A phenylalanine stood out from the long helix of the target, a CopG family transcriptional regulator from Methylophilaceae, with side chains of a 63-residue minibinder gathered around its ring.

Target sequence: MATTSLKLPDSLKDRVSNLVSNTDKTAHAFMLEAIAEKAAREEQERAFMARAEASLQHYRETGISYAAEDVHAYVRAKLNGQPLPDLIPVKDKK

Starting binder: SKEYKSGAMFDVADALLEELPKGKETVIKRADFVAKHVEDDPELKESYKDFSDEFKKILEEKQ

Structure prediction before any mutation:
């Protein structure tokens, strides 16, 4: 485990102290969880965007797409736990 | 009905739906983030806007 020192503004330190004062959680644990949560959220956002960008780039290179109503039906089926429809791709013009 | 307006929107739709366990608000934020990344491509921007508007409507229909 690596050691890292972080100096907090007094007001932030007091806010953290107040938030943990009636709990079983230490200020250290609170801050570690906050840092881990922030890092995980950032990683998830970057992973989603990388996936979305790759999909858009694939479309730009190939012109392969799907009819709008088919995509919407797929979305509804997935949200409702229904069997997912087979999607038949169409080729867009560029 | 339109036949070709939602280009690569299926892959984006699938990615958005994989995020649904994180909450509807998170999914909407991700959809809006994609909108910013297609803003410079008029054809893709229009197709994505049509997709995004309907996707949000479908989310609102879900209880």
């Amino acid at each position: 485990m690596a050691t890292t020192s972080l100096k907090l503004p007094d007001s932030l330190k007091d806010r953290v102290s107040n938030l943990v004062s009636n709990t079983d959680k230490t200020a250290h644990a609170f801050m570690l969880e906050a840092i881990a949560e922030k890092a995980a959220r950032e990683e998830q956002e970057r992973a989603f965007m990388a996936r979305a960008e790759a999909s858009l780039q694939h479309y730009r290179e190939t012109g392969i797409s799907y009819a709008a109503e088919d995509v919407h039906a797929y979305v509804r089926a997935k949200l409702n736990g229904q069997p997912l429809p087979d999607l038949i791709p169409v080729k867009d013009k560029k | 009905s339109k036949e070709y307006k939602s280009g690569a929107m299926f892959d984006v739709a699938d990615a958005l739906l994989e995020e649904l366990p994180k909450g509807k608000e998170t999914v909407i934020k991700r959809a809006d983030f994609v909108a910013k990344h297609v803003e410079d491509d008029p054809e893709l921007k229009e197709s994505y806007k049509d997709f995004s508007d309907e996707f949000k409507k479908i989310l609102e229909e879900k209880q």

The binder's first two helices met at that residue, Phe48. Its third lay against another target helix, the one carrying Val75 and Leu79. All the complexes were predicted, and every effect on binding was computed from them rather than measured. Each variant was built on, and compared with, the best design so far, which I call the parent.

The first variant combined Y4I and L17A. Binder Tyr4, on a short strand, had no steady partner, while Leu17, in the first helix, rested against target Val75, Lys78 and Leu79. With both replacements made, predicted binding stayed put, and the parent was kept. Ile4 only grazed target Tyr66, and Ala17 still reached Lys78 and Leu79 but let go of Val75.

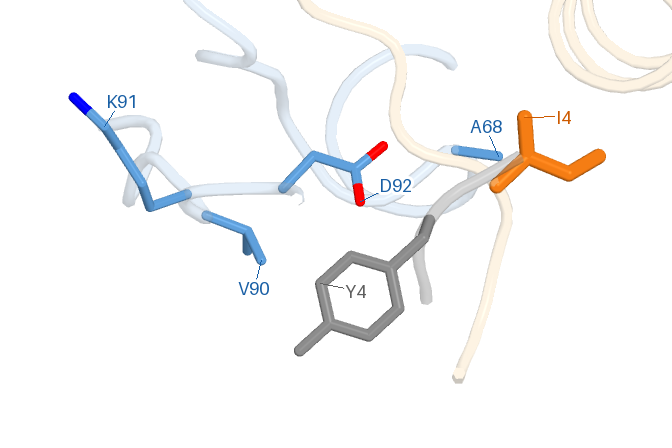
Y4I near target Ala68, Val90, Lys91 and Asp92, with the old side chain gray, the new one orange and target residues blue. Only one of the repeated predictions is pictured each time, with dashes for its possible hydrogen bonds; the text counts only contacts that most of the models share.

Next came D11L with D53E. Binder Asp11, in the first helix, hydrogen-bonded to target Ser55, whereas Asp53, in the third, made no lasting contact. When the pair was introduced, modelled binding stayed about the same, and neither was carried forward. Leu11 lay against Ser55 without the hydrogen bond, and the binder's new Glu53 found no partner.

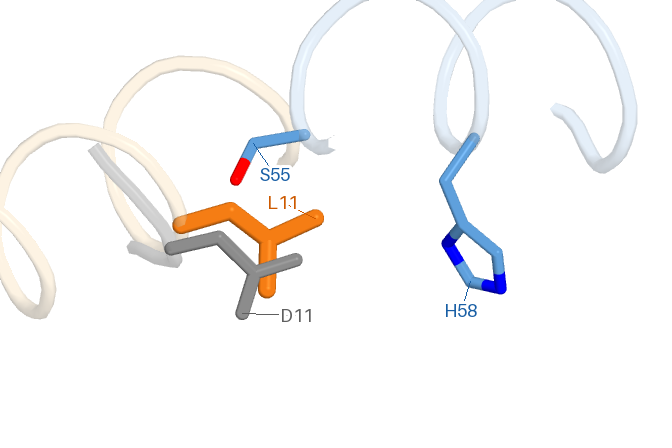
D11L beside target Ser55 and His58.

K2V changed a loop lysine near the binder's amino terminus that brushed target Ala68 and Glu69. As I read the prediction, it was a non-event for binding, and the parent stood. The valine had no regular contact with the target, and there had probably been little to lose.

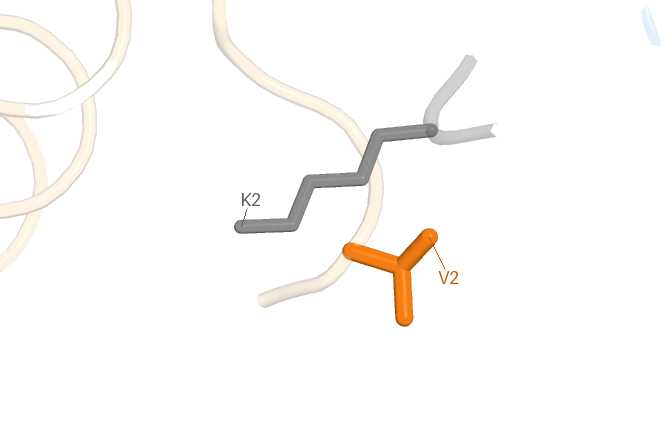
K2V, with the old binder laid onto the new pose and no target residue close enough to draw.

A15M lengthened a first-helix alanine that sat against target Phe48 and Arg51. With this replacement, predicted binding went up, and the variant became the parent. Met15 kept both neighbours and reached target Ala52, while binder Asp11 picked up target Tyr59. The flexible, nonpolar side chain likely filled space along the target helix that a methyl group had left open.

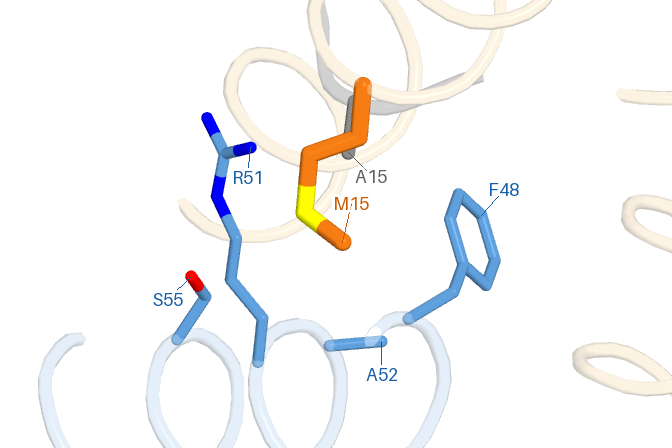
A15M among target Phe48, Arg51, Ala52 and Ser55.

D11L then returned alone, at an aspartate that now touched target Tyr59 besides bonding to Ser55. Once it was introduced, computed binding weakened, so Asp11 stayed. Leucine still met Ser55 but lost both the hydrogen bond and Tyr59. Since the same replacement had been tolerated alongside D53E, the aspartate's value seemed to depend on context, perhaps on how the helix sat with Met15.

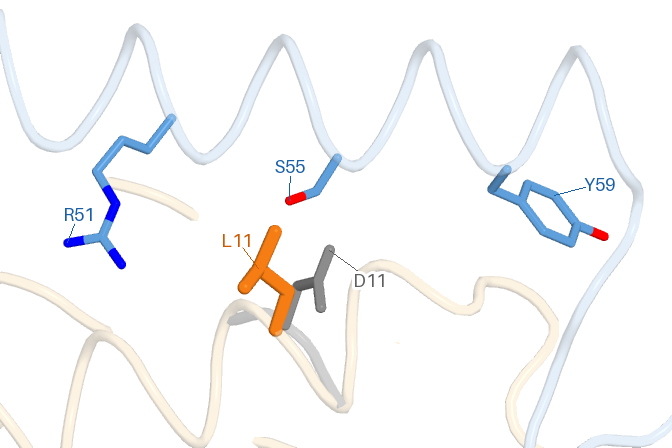
D11L with target Arg51, Ser55 and Tyr59.

D14Q removed the charge from a first-helix aspartate that lay against target Tyr74, hydrogen-bonded to it and formed a salt bridge with Lys78. To my eye, this made no real difference to predicted binding, and the parent was retained. Gln14 gave up the salt bridge but preserved the interactions with Tyr74, suggesting that a neutral polar group could serve here.

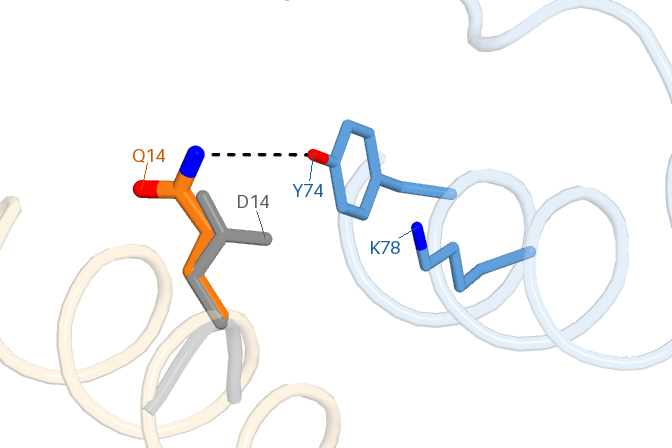
D14Q facing target Tyr74 and Lys78.

V34E put an acid in the second helix, where valine had leaned on target Met49. With it, modelled binding went down, and the variant was dropped. Glu34 lay against target Phe48 instead. I suspect that a carboxylate was costly in this greasy patch, where it would shed water without gaining a charged partner.

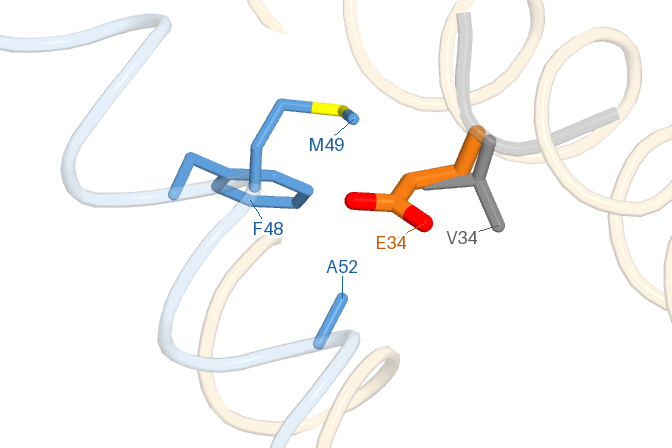
V34E near target Phe48, Met49 and Ala52.

K2A and F55Y came together. In this parent, binder Lys2 skimmed target Ala67 and Glu69, and Phe55, in the third helix, pressed on target Val75. When both were introduced, predicted binding weakened, and neither was kept. Ala2 had no stable contact, while Tyr55 remained on Val75. This variant alone could not show which replacement was responsible.

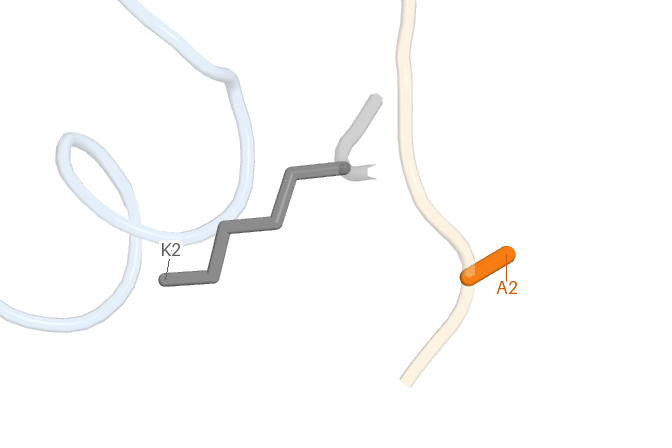
K2A, with the old binder superposed on the new pose and no target residue near enough to show.

D14W placed a large aromatic where the binder's aspartate engaged target Tyr74 and Lys78. The way I read the model, it was a loss for binding, and Asp14 remained. Tryptophan made only glancing contact with target Arg51 and Tyr74. Unlike glutamine, it forfeited the hydrogen bond as well as the salt bridge, which pointed to Tyr74 as the more important partner.

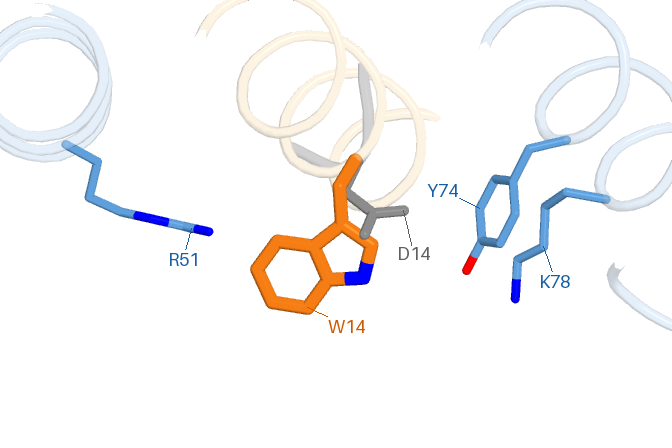
D14W with target Arg51, Tyr74 and Lys78.

F55Y was then made by itself, adding a hydroxyl to the binder ring that rested on target Val75. Predicted binding went down, and the parent held. Tyr55 still touched Val75, but the salt bridge from binder Glu54 to target Arg76 disappeared. That bridge had not been lost in the paired variant, so a likelier common cause was a polar hydroxyl fitting poorly in a nonpolar spot.

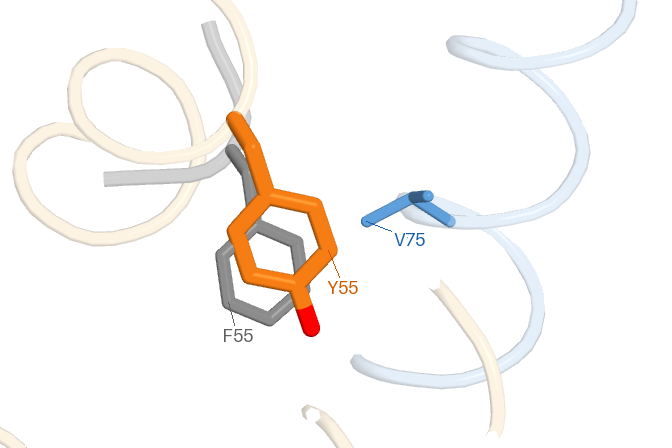
F55Y against target Val75.

Another variant joined D14S to I58L. Binder Asp14 held target Tyr74 and Lys78, and Ile58, in the third helix, lay across target Val75 and Arg76. With these introduced, computed binding weakened, and both were set aside. Ser14 scarcely reached Tyr74, Leu58 traded Arg76 for target His72, and binder Glu54 lost its bridge to Arg76. Losing the bond to Tyr74 would fit the tryptophan result, though I58L may have contributed.

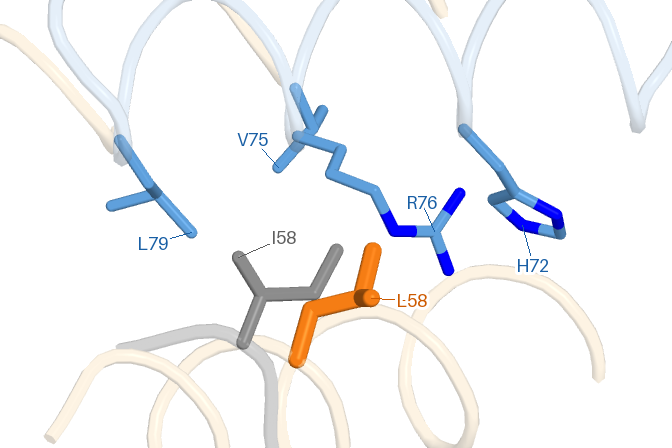
I58L among target His72, Val75, Arg76 and Leu79.

K22N shortened a lysine at the end of the first helix that only just reached target Gln44. I saw it as a non-event for predicted binding, and the parent was unchanged. Asparagine made the same faint contact, as might be expected at the rim of an interface.

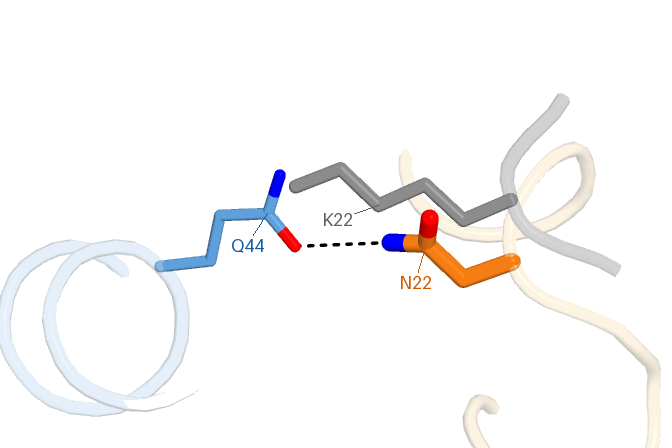
K22N beside target Gln44.

R30Y and H37E both altered the second helix, where Arg30 lay along target Glu45 and Phe48, and His37 against target Met49 and Glu53. With the two made, predicted binding fell, and the parent stayed. Neither new side chain could be placed reliably, so contacts could not explain the result. Removing a positive charge and adding a negative one opposite target glutamates may have been unfavourable.

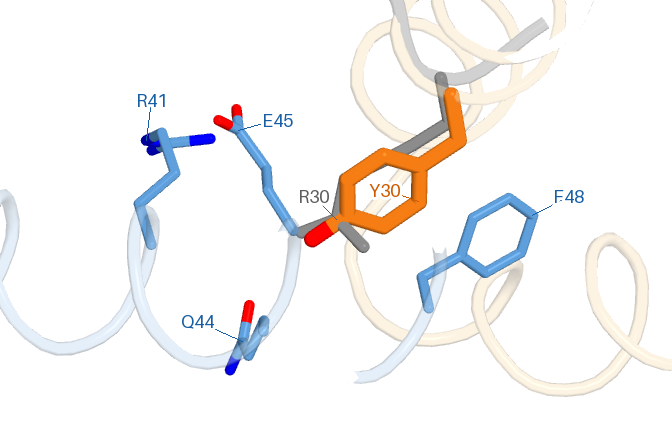
R30Y with target Arg41, Gln44, Glu45 and Phe48.

K5Y replaced a lysine on the binder's strand that lightly touched target Ile64 and Ser65. When it was introduced, predicted binding improved greatly, and this became the parent, with Met15 retained. Tyr5 formed a backbone-to-backbone hydrogen bond with target Tyr66, nestled against Ala68, Val71 and His72, and hydrogen-bonded to that histidine. Binder Phe10 also gained Val71. The ring probably anchored the binder's strand alongside the target's, so that packing and backbone pairing reinforced each other.

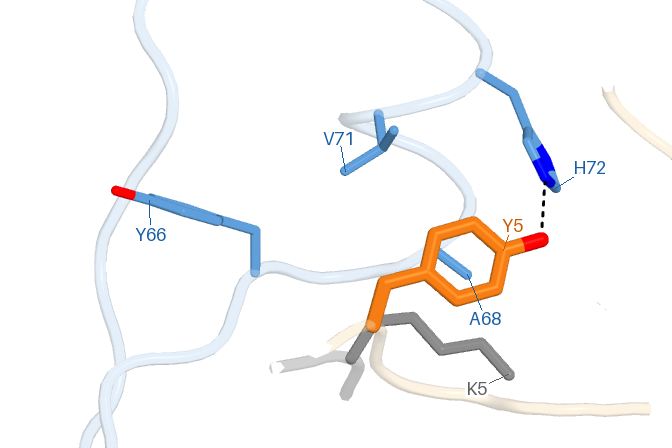
K5Y among target Tyr66, Ala68, Val71 and His72.

H37L changed a second-helix histidine that by now contacted only target Met49. As I saw it, modelled binding was essentially unmoved, and His37 was kept. Leucine spread over target Met49, Ala52, Glu53 and Leu56, but contacts elsewhere came and went, with binder Leu44 leaving Leu56, for example. The gains and losses may simply have cancelled.

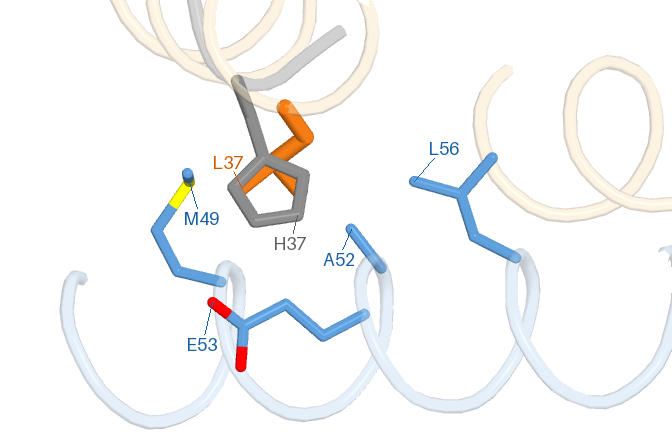
H37L near target Met49, Ala52, Glu53 and Leu56, with the old binder laid onto the new pose.

A8F was paired with F33K. Binder Ala8, early in the first helix, touched target Ser55 and Leu56, while Phe33, in the second, lay on target Glu45 and Met49. With both made, predicted binding went up, and the variant became the parent. Phe8 extended the alanine's contacts to target Ala52 and Tyr59. Lys33 kept the old neighbours and formed a salt bridge with Glu45, as did binder Arg30. Fuller packing and better charge pairing were both plausible causes, but neither replacement was tested alone.

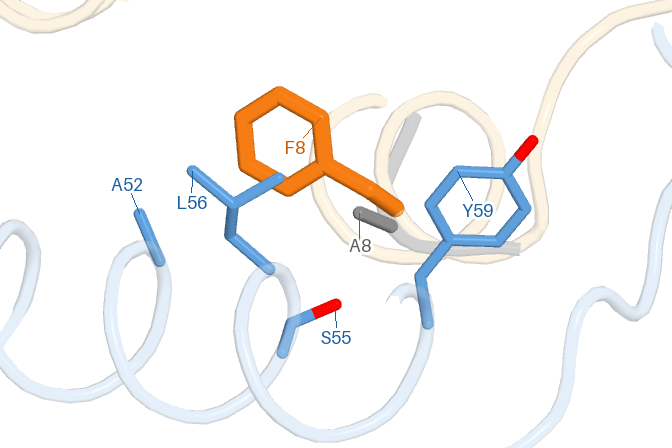
A8F against target Ala52, Ser55, Leu56 and Tyr59.

E19M came with K62R. Binder Glu19, in the first helix, lay on target Phe48, and Lys62, at the end of the third, touched target Leu79 and hydrogen-bonded to Asn80. When these were introduced, computed binding stayed about the same, and the parent stood. Met19 kept the contact with Phe48, while Arg62 had no settled partner. Either the lysine's contacts mattered little or the methionine made up for them.

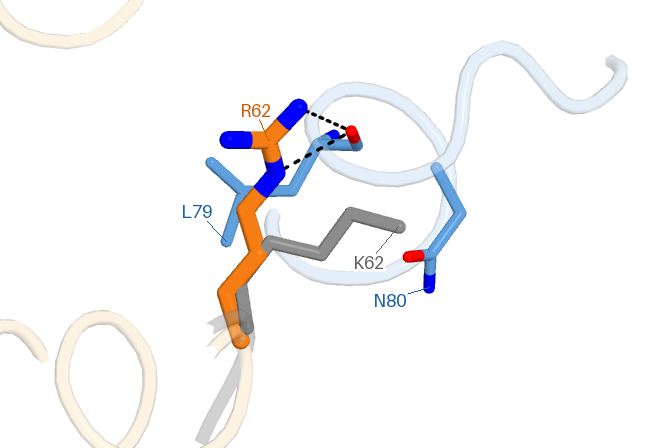
K62R near target Leu79 and Asn80.

The best design overall carried K5Y, A8F, A15M and F33K. Its modelled interface was a confident one, and it was predicted to bind far better than the start.

Final binder: SKEYYSGFMFDVADMLLEELPKGKETVIKRADKVAKHVEDDPELKESYKDFSDEFKKILEEKQ

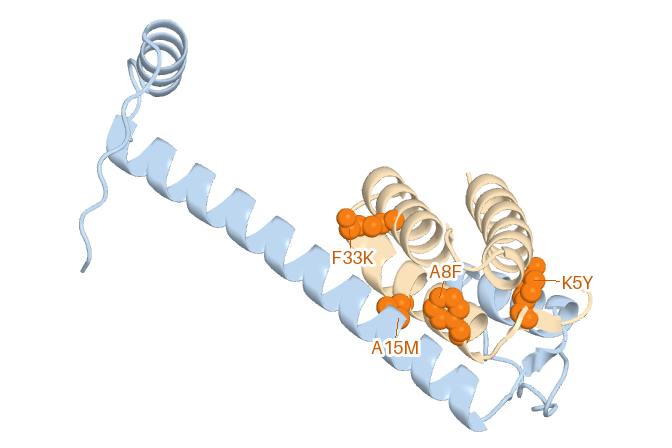
The whole final complex, with the target pale blue, the binder pale orange and side chains that differ from the start as orange spheres.

What the predictions favoured most was a tyrosine at binder position 5, paired through its backbone with target Tyr66 and tucked against Val71 and His72. Along the target's long helix they favoured substantial nonpolar side chains: methionine at binder position 15, over target Phe48 and Ala52, and phenylalanine at 8, beside target Leu56 and Tyr59. The latter was supported only together with lysine at 33, which joined binder Arg30 in pairing with target Glu45. Binder position 14 appeared to need a hydrogen-bonding partner for target Tyr74, either aspartate or glutamine, and aspartate was the safer choice at 11, opposite target Ser55.

The models also preferred binder Val34 and Phe55 left nonpolar against target Met49 and Val75. The things to avoid were an acid at 34, a hydroxyl on the ring at 55 and tryptophan at 14, along with the pairs D14S with I58L and R30Y with H37E. Added bulk was no guarantee of better predicted binding, and it seemed to pay best where it filled open space and left the existing hydrogen bonds intact.